# Side-chain swaps in an antibody Fv against a Serratia leucine rich repeat variant

The target, a leucine rich repeat variant from Serratia: MINSAKEFITLRESDNPDDYHRAIHEDIHADVWDDVIDNHPDMKVWIIANKNVPLRILKKLVNDQNKDVRFSIAMKRKLDFDLFDKLASDEDYSVRLCIARNKKVPTEILKKLSNDHEETIREVANQKLGN

The starting Fv (each chain numbered sequentially; H: marks heavy-chain residues, L: light-chain residues, and no prefix the target's): VH: QVQLQESGPGLVAPSQSLSITCTVSGFYLTDDTLNWVRQPPGKGLEWLGMIMDDGFTNYNSALKSRLSISKDNSKSQVFLKMNSLHTDDTARYYCARETSSPRTYWGQGTTLTVSS VL: DIVLTQSPASLSASVGETVTITCRASGNAHNQTAWYQQKQGKSPQLLVYSASKLADGVPSRFSGSGSGTQYSLKINSLQPEDFGSYYCQHRSLPPATFGGGTKLEIK

Predicted structure:
Amino acid sequence: MINSAKEFITLRESDNPDDYHRAIHEDIHADVWDDVIDNHPDMKVWIIANKNVPLRILKKLVNDQNKDVRFSIAMKRKLDFDLFDKLASDEDYSVRLCIARNKKVPTEILKKLSNDHEETIREVANQKLGN
Amino acid sequence: QVQLQESGPGLVAPSQSLSITCTVSGFYLTDDTLNWVRQPPGKGLEWLGMIMDDGFTNYNSALKSRLSISKDNSKSQVFLKMNSLHTDDTARYYCARETSSPRTYWGQGTTLTVSS
Amino acid sequence: DIVLTQSPASLSASVGETVTITCRASGNAHNQTAWYQQKQGKSPQLLVYSASKLADGVPSRFSGSGSGTQYSLKINSLQPEDFGSYYCQHRSLPPATFGGGTKLEIK
């Protein structure tokens, strides 16, 4: 269990591979998620990378100004429909493409992306839909 | 301690295919992203692509039709494949571990010469 | 993809001088920028990440700054070991791109 933002950051930035393996896989105390995203914005991408990231944290960050944060969310397979829908309408091309490629993307979201203004996104969506 | 080492064929004829291997130690491929970068003689750095911890790949858009990146986590190896080689593909090829932290690790690179 | 335009392409300076290298991004890079030093025959070494944070072991005479589309690397009081090539990089999770480089030569 990771019990502080300082502990998380120390583990993530360590040269010891077992330390930052812990940062990716270990459970994180409930208060630490909010502390990191509120007080350590450079670490947002990395706390999202933790395999135990709660859905509520993904929802809190889905409108982040940094596209890399939103892209990190789009990589997650635990997204609910609302997150898929929000990220499928993202202004950033790479975020929308990531949703089209996501292994768990709902068919309804793929239908939306088949009408995307970017040709590459339409191609990926249509391929998965069987069009 | 983190080490990355590239190995490849050295010399290849035009129109052939390239395969370069990056062998890593001191970290888990399942926890990190690896990048491929090349540098033609006397020129700048060119990012080729990446493979993420879960196997997601992304490529330089100008080269993506000729590139493939894959890995074998059990062998601690990442592979770069490039098809339809041109003499312009002559370069030093690097693999690099990039993190959000104050550290980045590069291999020494391996030279590919594409010559008839 | 974001295109990085780095300037100058080359620069001559004396030991003890202060130099500034600039990097213009074709779109907002959101401070996801890095600076690398490369000495001849060597692999690139990270100097700055997140626009302004120094990598481990980098002397304090190096500093990075910028936001939006404009980024800079400043080297105060040049030392003999500082001569070489410098590259800016946009470190987006995808795609990553490099500037064209700046060769810093001894005058």

All structures and changes in binding described here were predicted by computation, and none was measured.

## Trial 1: H:S100T

The H:S100T variant, set against the starting design, was predicted to be a roughly equivalent binder. In CDR-H3, H:S100 lay against the target's W46 and hydrogen-bonded to it. Threonine, which keeps the hydroxyl and adds a methyl group, preserved the packing but not the bond. The starting design remained the reference, the best design so far and the basis for the next swap.

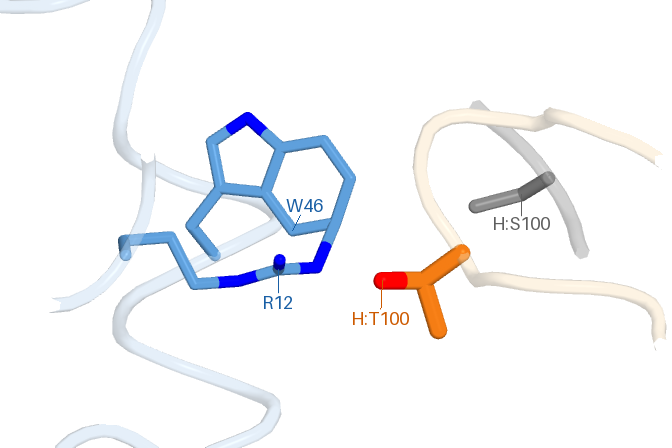
H:S100T near R12 and W46, with the old binder laid onto the new pose, the old side chain gray, the new one orange and target residues blue. These views use one predicted model apiece and draw its polar contacts as dashes; only those that persist from model to model count as bonds in the text.

## Trial 2: H:Y28V

With H:Y28V, the predicted interaction was severely undermined. The CDR-H1 tyrosine had rested on P17 and H21 and formed a hydrogen bond with D18, whereas the valine variant could not be placed reliably on the target. Valine is short and has neither ring nor hydroxyl, so it probably could not fill either role. The swap was discarded.

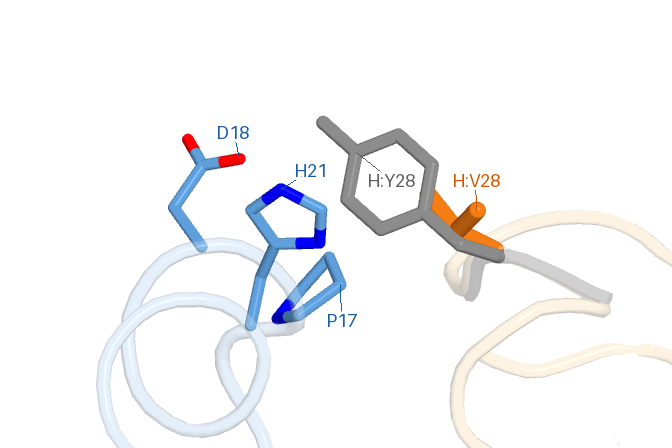
H:Y28V beside P17, D18 and H21, with the variant laid onto the earlier design's pose.

## Trial 3: L:K53V

Introducing L:K53V left predicted binding about steady. The CDR-L2 lysine had formed a salt bridge with D42; valine found no lasting partner, and the Fv shifted on the target. The bridge therefore seemed dispensable, perhaps because an exposed ion pair gains little over the same charges in water. The reference kept its lysine.

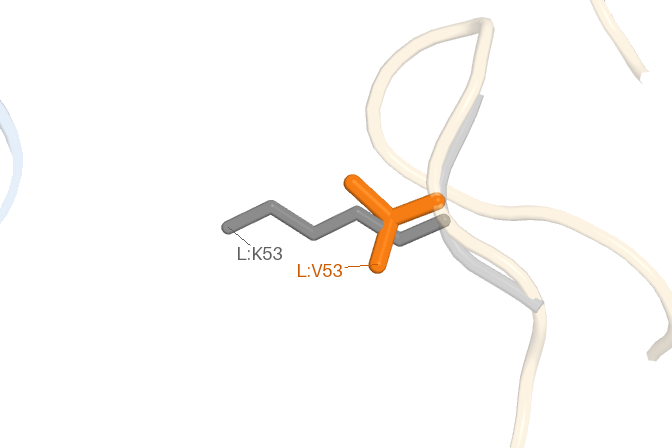
L:K53V, with the old binder laid onto the new pose and no target residue near enough to be drawn.

## Trial 4: H:F27L

For complex formation, H:F27L made essentially no computed difference. Both phenylalanine and leucine at this CDR-H1 position only grazed P17. Unlike its neighbor H:Y28, the residue apparently offered the target too little surface for its ring to matter. The reference was unchanged.

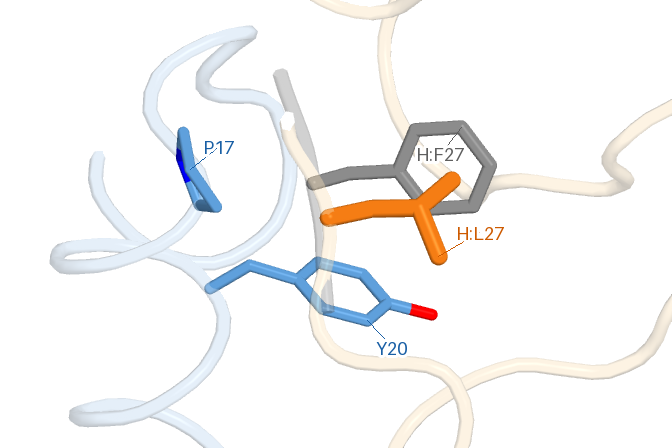
H:F27L near the target's P17 and Y20.

## Trial 5: H:D31T

The H:D31T variant looked, in the prediction, like a far worse binder than the reference. H:D31 of CDR-H1 had nestled against Y20, H21 and I24 on a target helix, with hydrogen bonds to H21 and H25. Threonine yielded no dependable model of the complex. A carboxylate is a good partner for histidines, and a neutral, branched side chain with a lone hydroxyl probably could not stand in for it. Aspartate stayed.

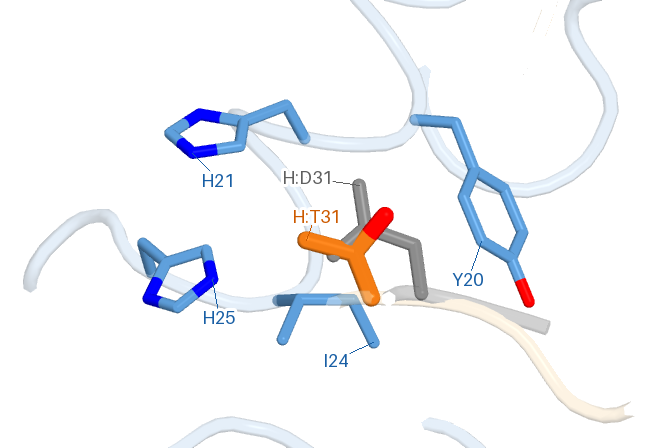
H:D31T with the target's Y20, H21, I24 and H25.

## Trial 6: H:T57Q

Compared with the reference, H:T57Q was modelled as binding about equally well. The CDR-H2 threonine had only brushed R101, and glutamine did no more despite its greater length and its amide. The swap was not carried forward.

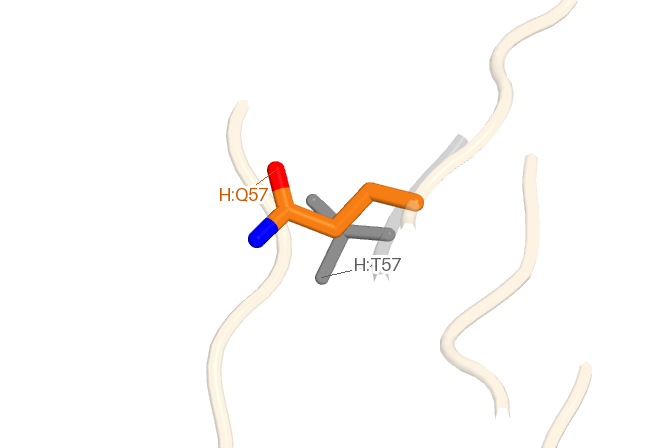
H:T57Q, with no target residue close enough to be drawn.

## Trial 7: L:H30L

Through L:H30L, the predicted interaction was reinforced. The CDR-L1 histidine had hydrogen-bonded to the backbone of Q65, in a target loop. Leucine gave up that bond and instead packed against Q65 and N66. Contacts also appeared elsewhere: L:Q32 hydrogen-bonded to D68, L:L93 settled against D68, and H:M52 reached F71.

Even polar residues present carbon surfaces that leucine can cover. The gain may have come from that fit, from the closer seating of neighboring loops, or from both. This variant became the reference.

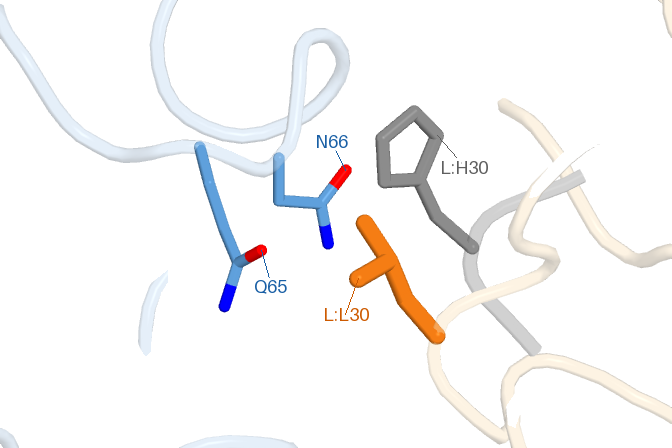
L:H30L beside the target's Q65 and N66.

## Trial 8: H:D31N

When H:D31N was introduced, the result was much looser predicted binding. As with threonine, no trustworthy pose emerged to replace the one in which aspartate met Y20, H21, I24 and H25. Asparagine has nearly the shape of aspartate, but it is uncharged and replaces an accepting oxygen with a donating amide nitrogen. Together, the two swaps suggested that this site needed the carboxylate itself, and that being small and polar was insufficient. The reference retained H:D31.

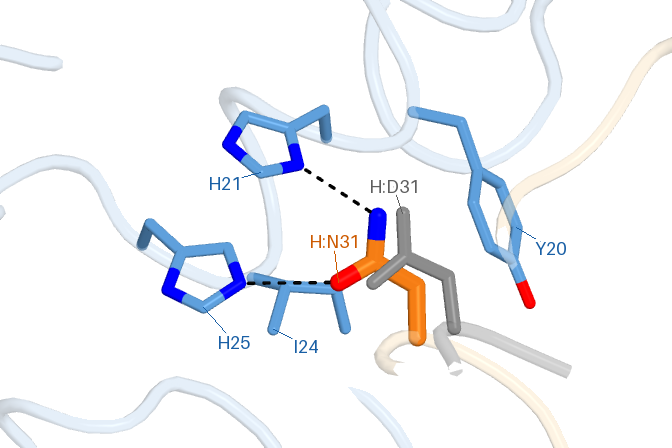
H:D31N with the target's Y20, H21, I24 and H25.

## Trial 9: H:P102F

The computed consequence of H:P102F was a large loss in binding. The CDR-H3 proline had sat against E13, and with phenylalanine the position of the Fv became uncertain. Proline is compact and restrains the backbone, so the swap may have loosened the loop, crowded the target, or both. The trial could not separate these explanations, and proline was kept.

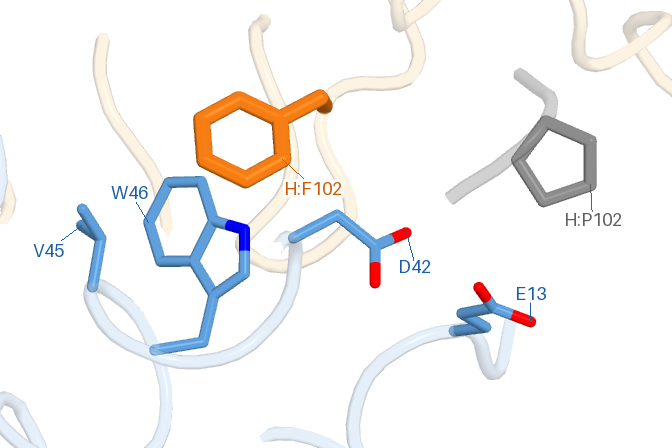
H:P102F near E13, D42, V45 and W46, with the variant laid onto the earlier design's pose.

## Trial 10: H:S100T

Made this time in the design carrying L:H30L, the H:S100T variant looked like a better predicted binder than the reference. Here serine merely packed against W46, while threonine both packed and formed a hydrogen bond with it.

In trial 1, it had been serine that made the bond, and the swap had been neutral. The light-chain change may have altered the seating of the Fv enough to suit threonine, whose branch restricts the orientation of its hydroxyl. The value of the swap thus appeared to depend on its background. The design with both swaps became the reference.

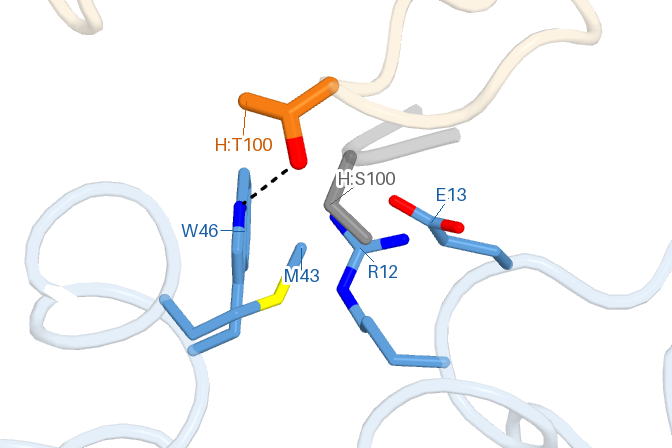
H:S100T among the target's R12, E13, M43 and W46.

## Trial 11: H:R103K

Set against the new reference, the H:R103K variant was an approximately equivalent binder in the model. In CDR-H3, arginine and lysine each lay along D15, a target loop residue, and formed a salt bridge with it. Either long, positive side chain evidently served, although the trial did not test whether the charge was necessary. Arginine remained.

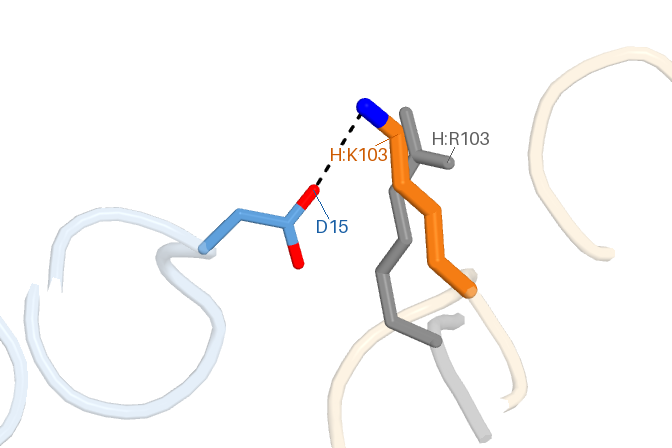
H:R103K beside the target's D15.

## Trial 12: H:S101Y

Owing to H:S101Y, the predicted interaction was weakened. The CDR-H3 serine had packed against E13, whereas tyrosine lay against W46 instead. Pairing aromatic rings is often favorable, but here it apparently did not repay the lost E13 contact or the cost of fitting a bulky group into the loop. The swap was dropped.

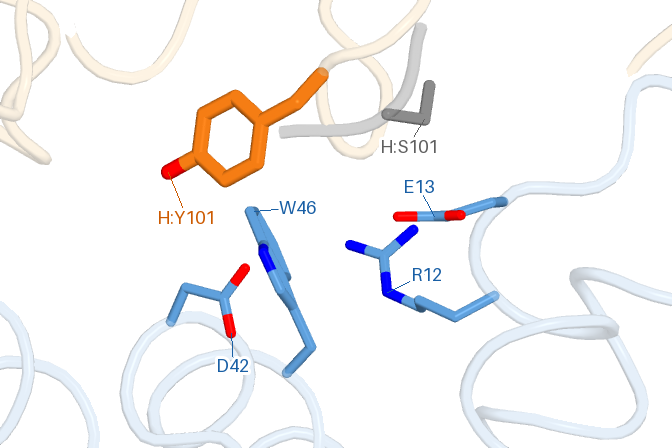
H:S101Y near the target's R12, E13, D42 and W46.

## Trial 13: H:F56V

Introducing H:F56V led to far looser modelled binding. The CDR-H2 phenylalanine had covered F71, C98 and R101. With valine, the Fv moved, and this position met R77 and K103 instead. H:M52 lost its packing on F71 and M75, and H:D32 its packing on Y20.

The light chain found new contacts, with L:N28 against Y93, L:L93 against C98 and L:P94 bonding through its backbone to R101, but these did not compensate. The broad ring had probably anchored the original pose on a patch too wide for valine. The reference stood.

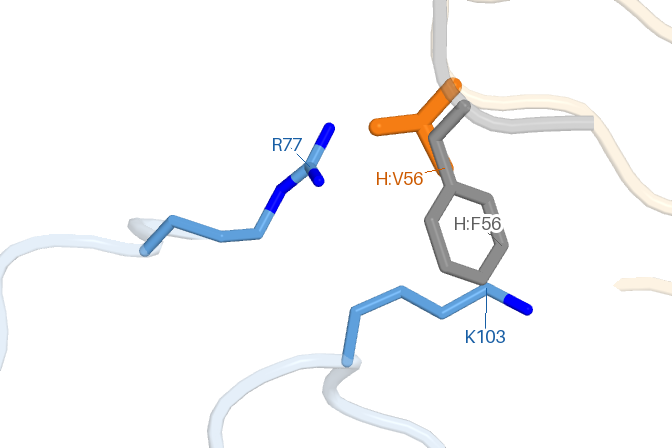
H:F56V with the target's R77 and K103, the old binder laid onto the new pose.

## Trial 14: L:P95S

The effect of L:P95S on complex formation was a predicted gain. The CDR-L3 proline had scarcely reached K67, and serine made no persistent contact of its own. Its neighbors changed, however: the backbone hydrogen bond to K67 passed from L:P94 to L:L93, and L:P94 came to rest on the target's S94. Removing the proline ring probably let the loop settle more favorably, an indirect benefit. This variant became the reference.

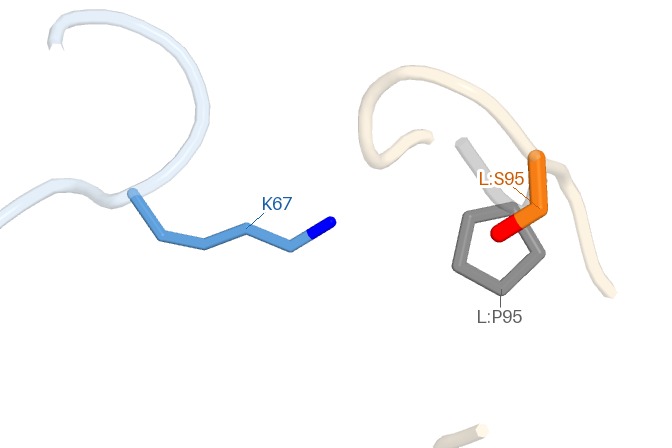
L:P95S near the target's K67.

## The final design

The best design overall combined L:H30L, H:S100T and L:P95S. It was predicted to bind far better than the starting Fv, with a confidently modelled interface.

Its sequence was: VH: QVQLQESGPGLVAPSQSLSITCTVSGFYLTDDTLNWVRQPPGKGLEWLGMIMDDGFTNYNSALKSRLSISKDNSKSQVFLKMNSLHTDDTARYYCARETTSPRTYWGQGTTLTVSS VL: DIVLTQSPASLSASVGETVTITCRASGNALNQTAWYQQKQGKSPQLLVYSASKLADGVPSRFSGSGSGTQYSLKINSLQPEDFGSYYCQHRSLPSATFGGGTKLEIK

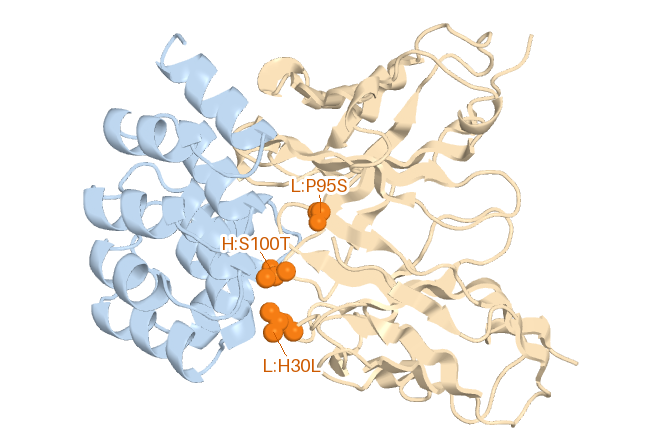
The whole final complex, with the target pale blue, the binder pale orange and the side chains that differ from the start shown as orange spheres.

## What the predictions favored for this target

The predictions favored an interface carried by heavy-chain anchors: tyrosine at H:28 for P17, D18 and H21; aspartate at H:31 for H21 and H25; and a broad aromatic ring at H:56 for F71, C98 and R101. In CDR-H3, they preferred compact residues facing R12, E13 and W46, namely H:S101, H:P102 and, once L:H30L was present, H:T100. Arginine and lysine at H:103 both suited D15.

In the light chain, they favored leucine at L:30 against N66, and serine over proline at L:95. In the final model, L:Q32, L:S92 and the backbone of L:L93 supplied hydrogen bonds across N66, K67 and D68, while L:L93 and L:P94 covered F71. The swaps at H:27, H:57 and L:53 mattered little.

The changes to avoid, by these predictions, were shrinking the aromatic anchors to valine, replacing the H:31 carboxylate with even a close neutral mimic, and placing large rings at H:101 or H:102.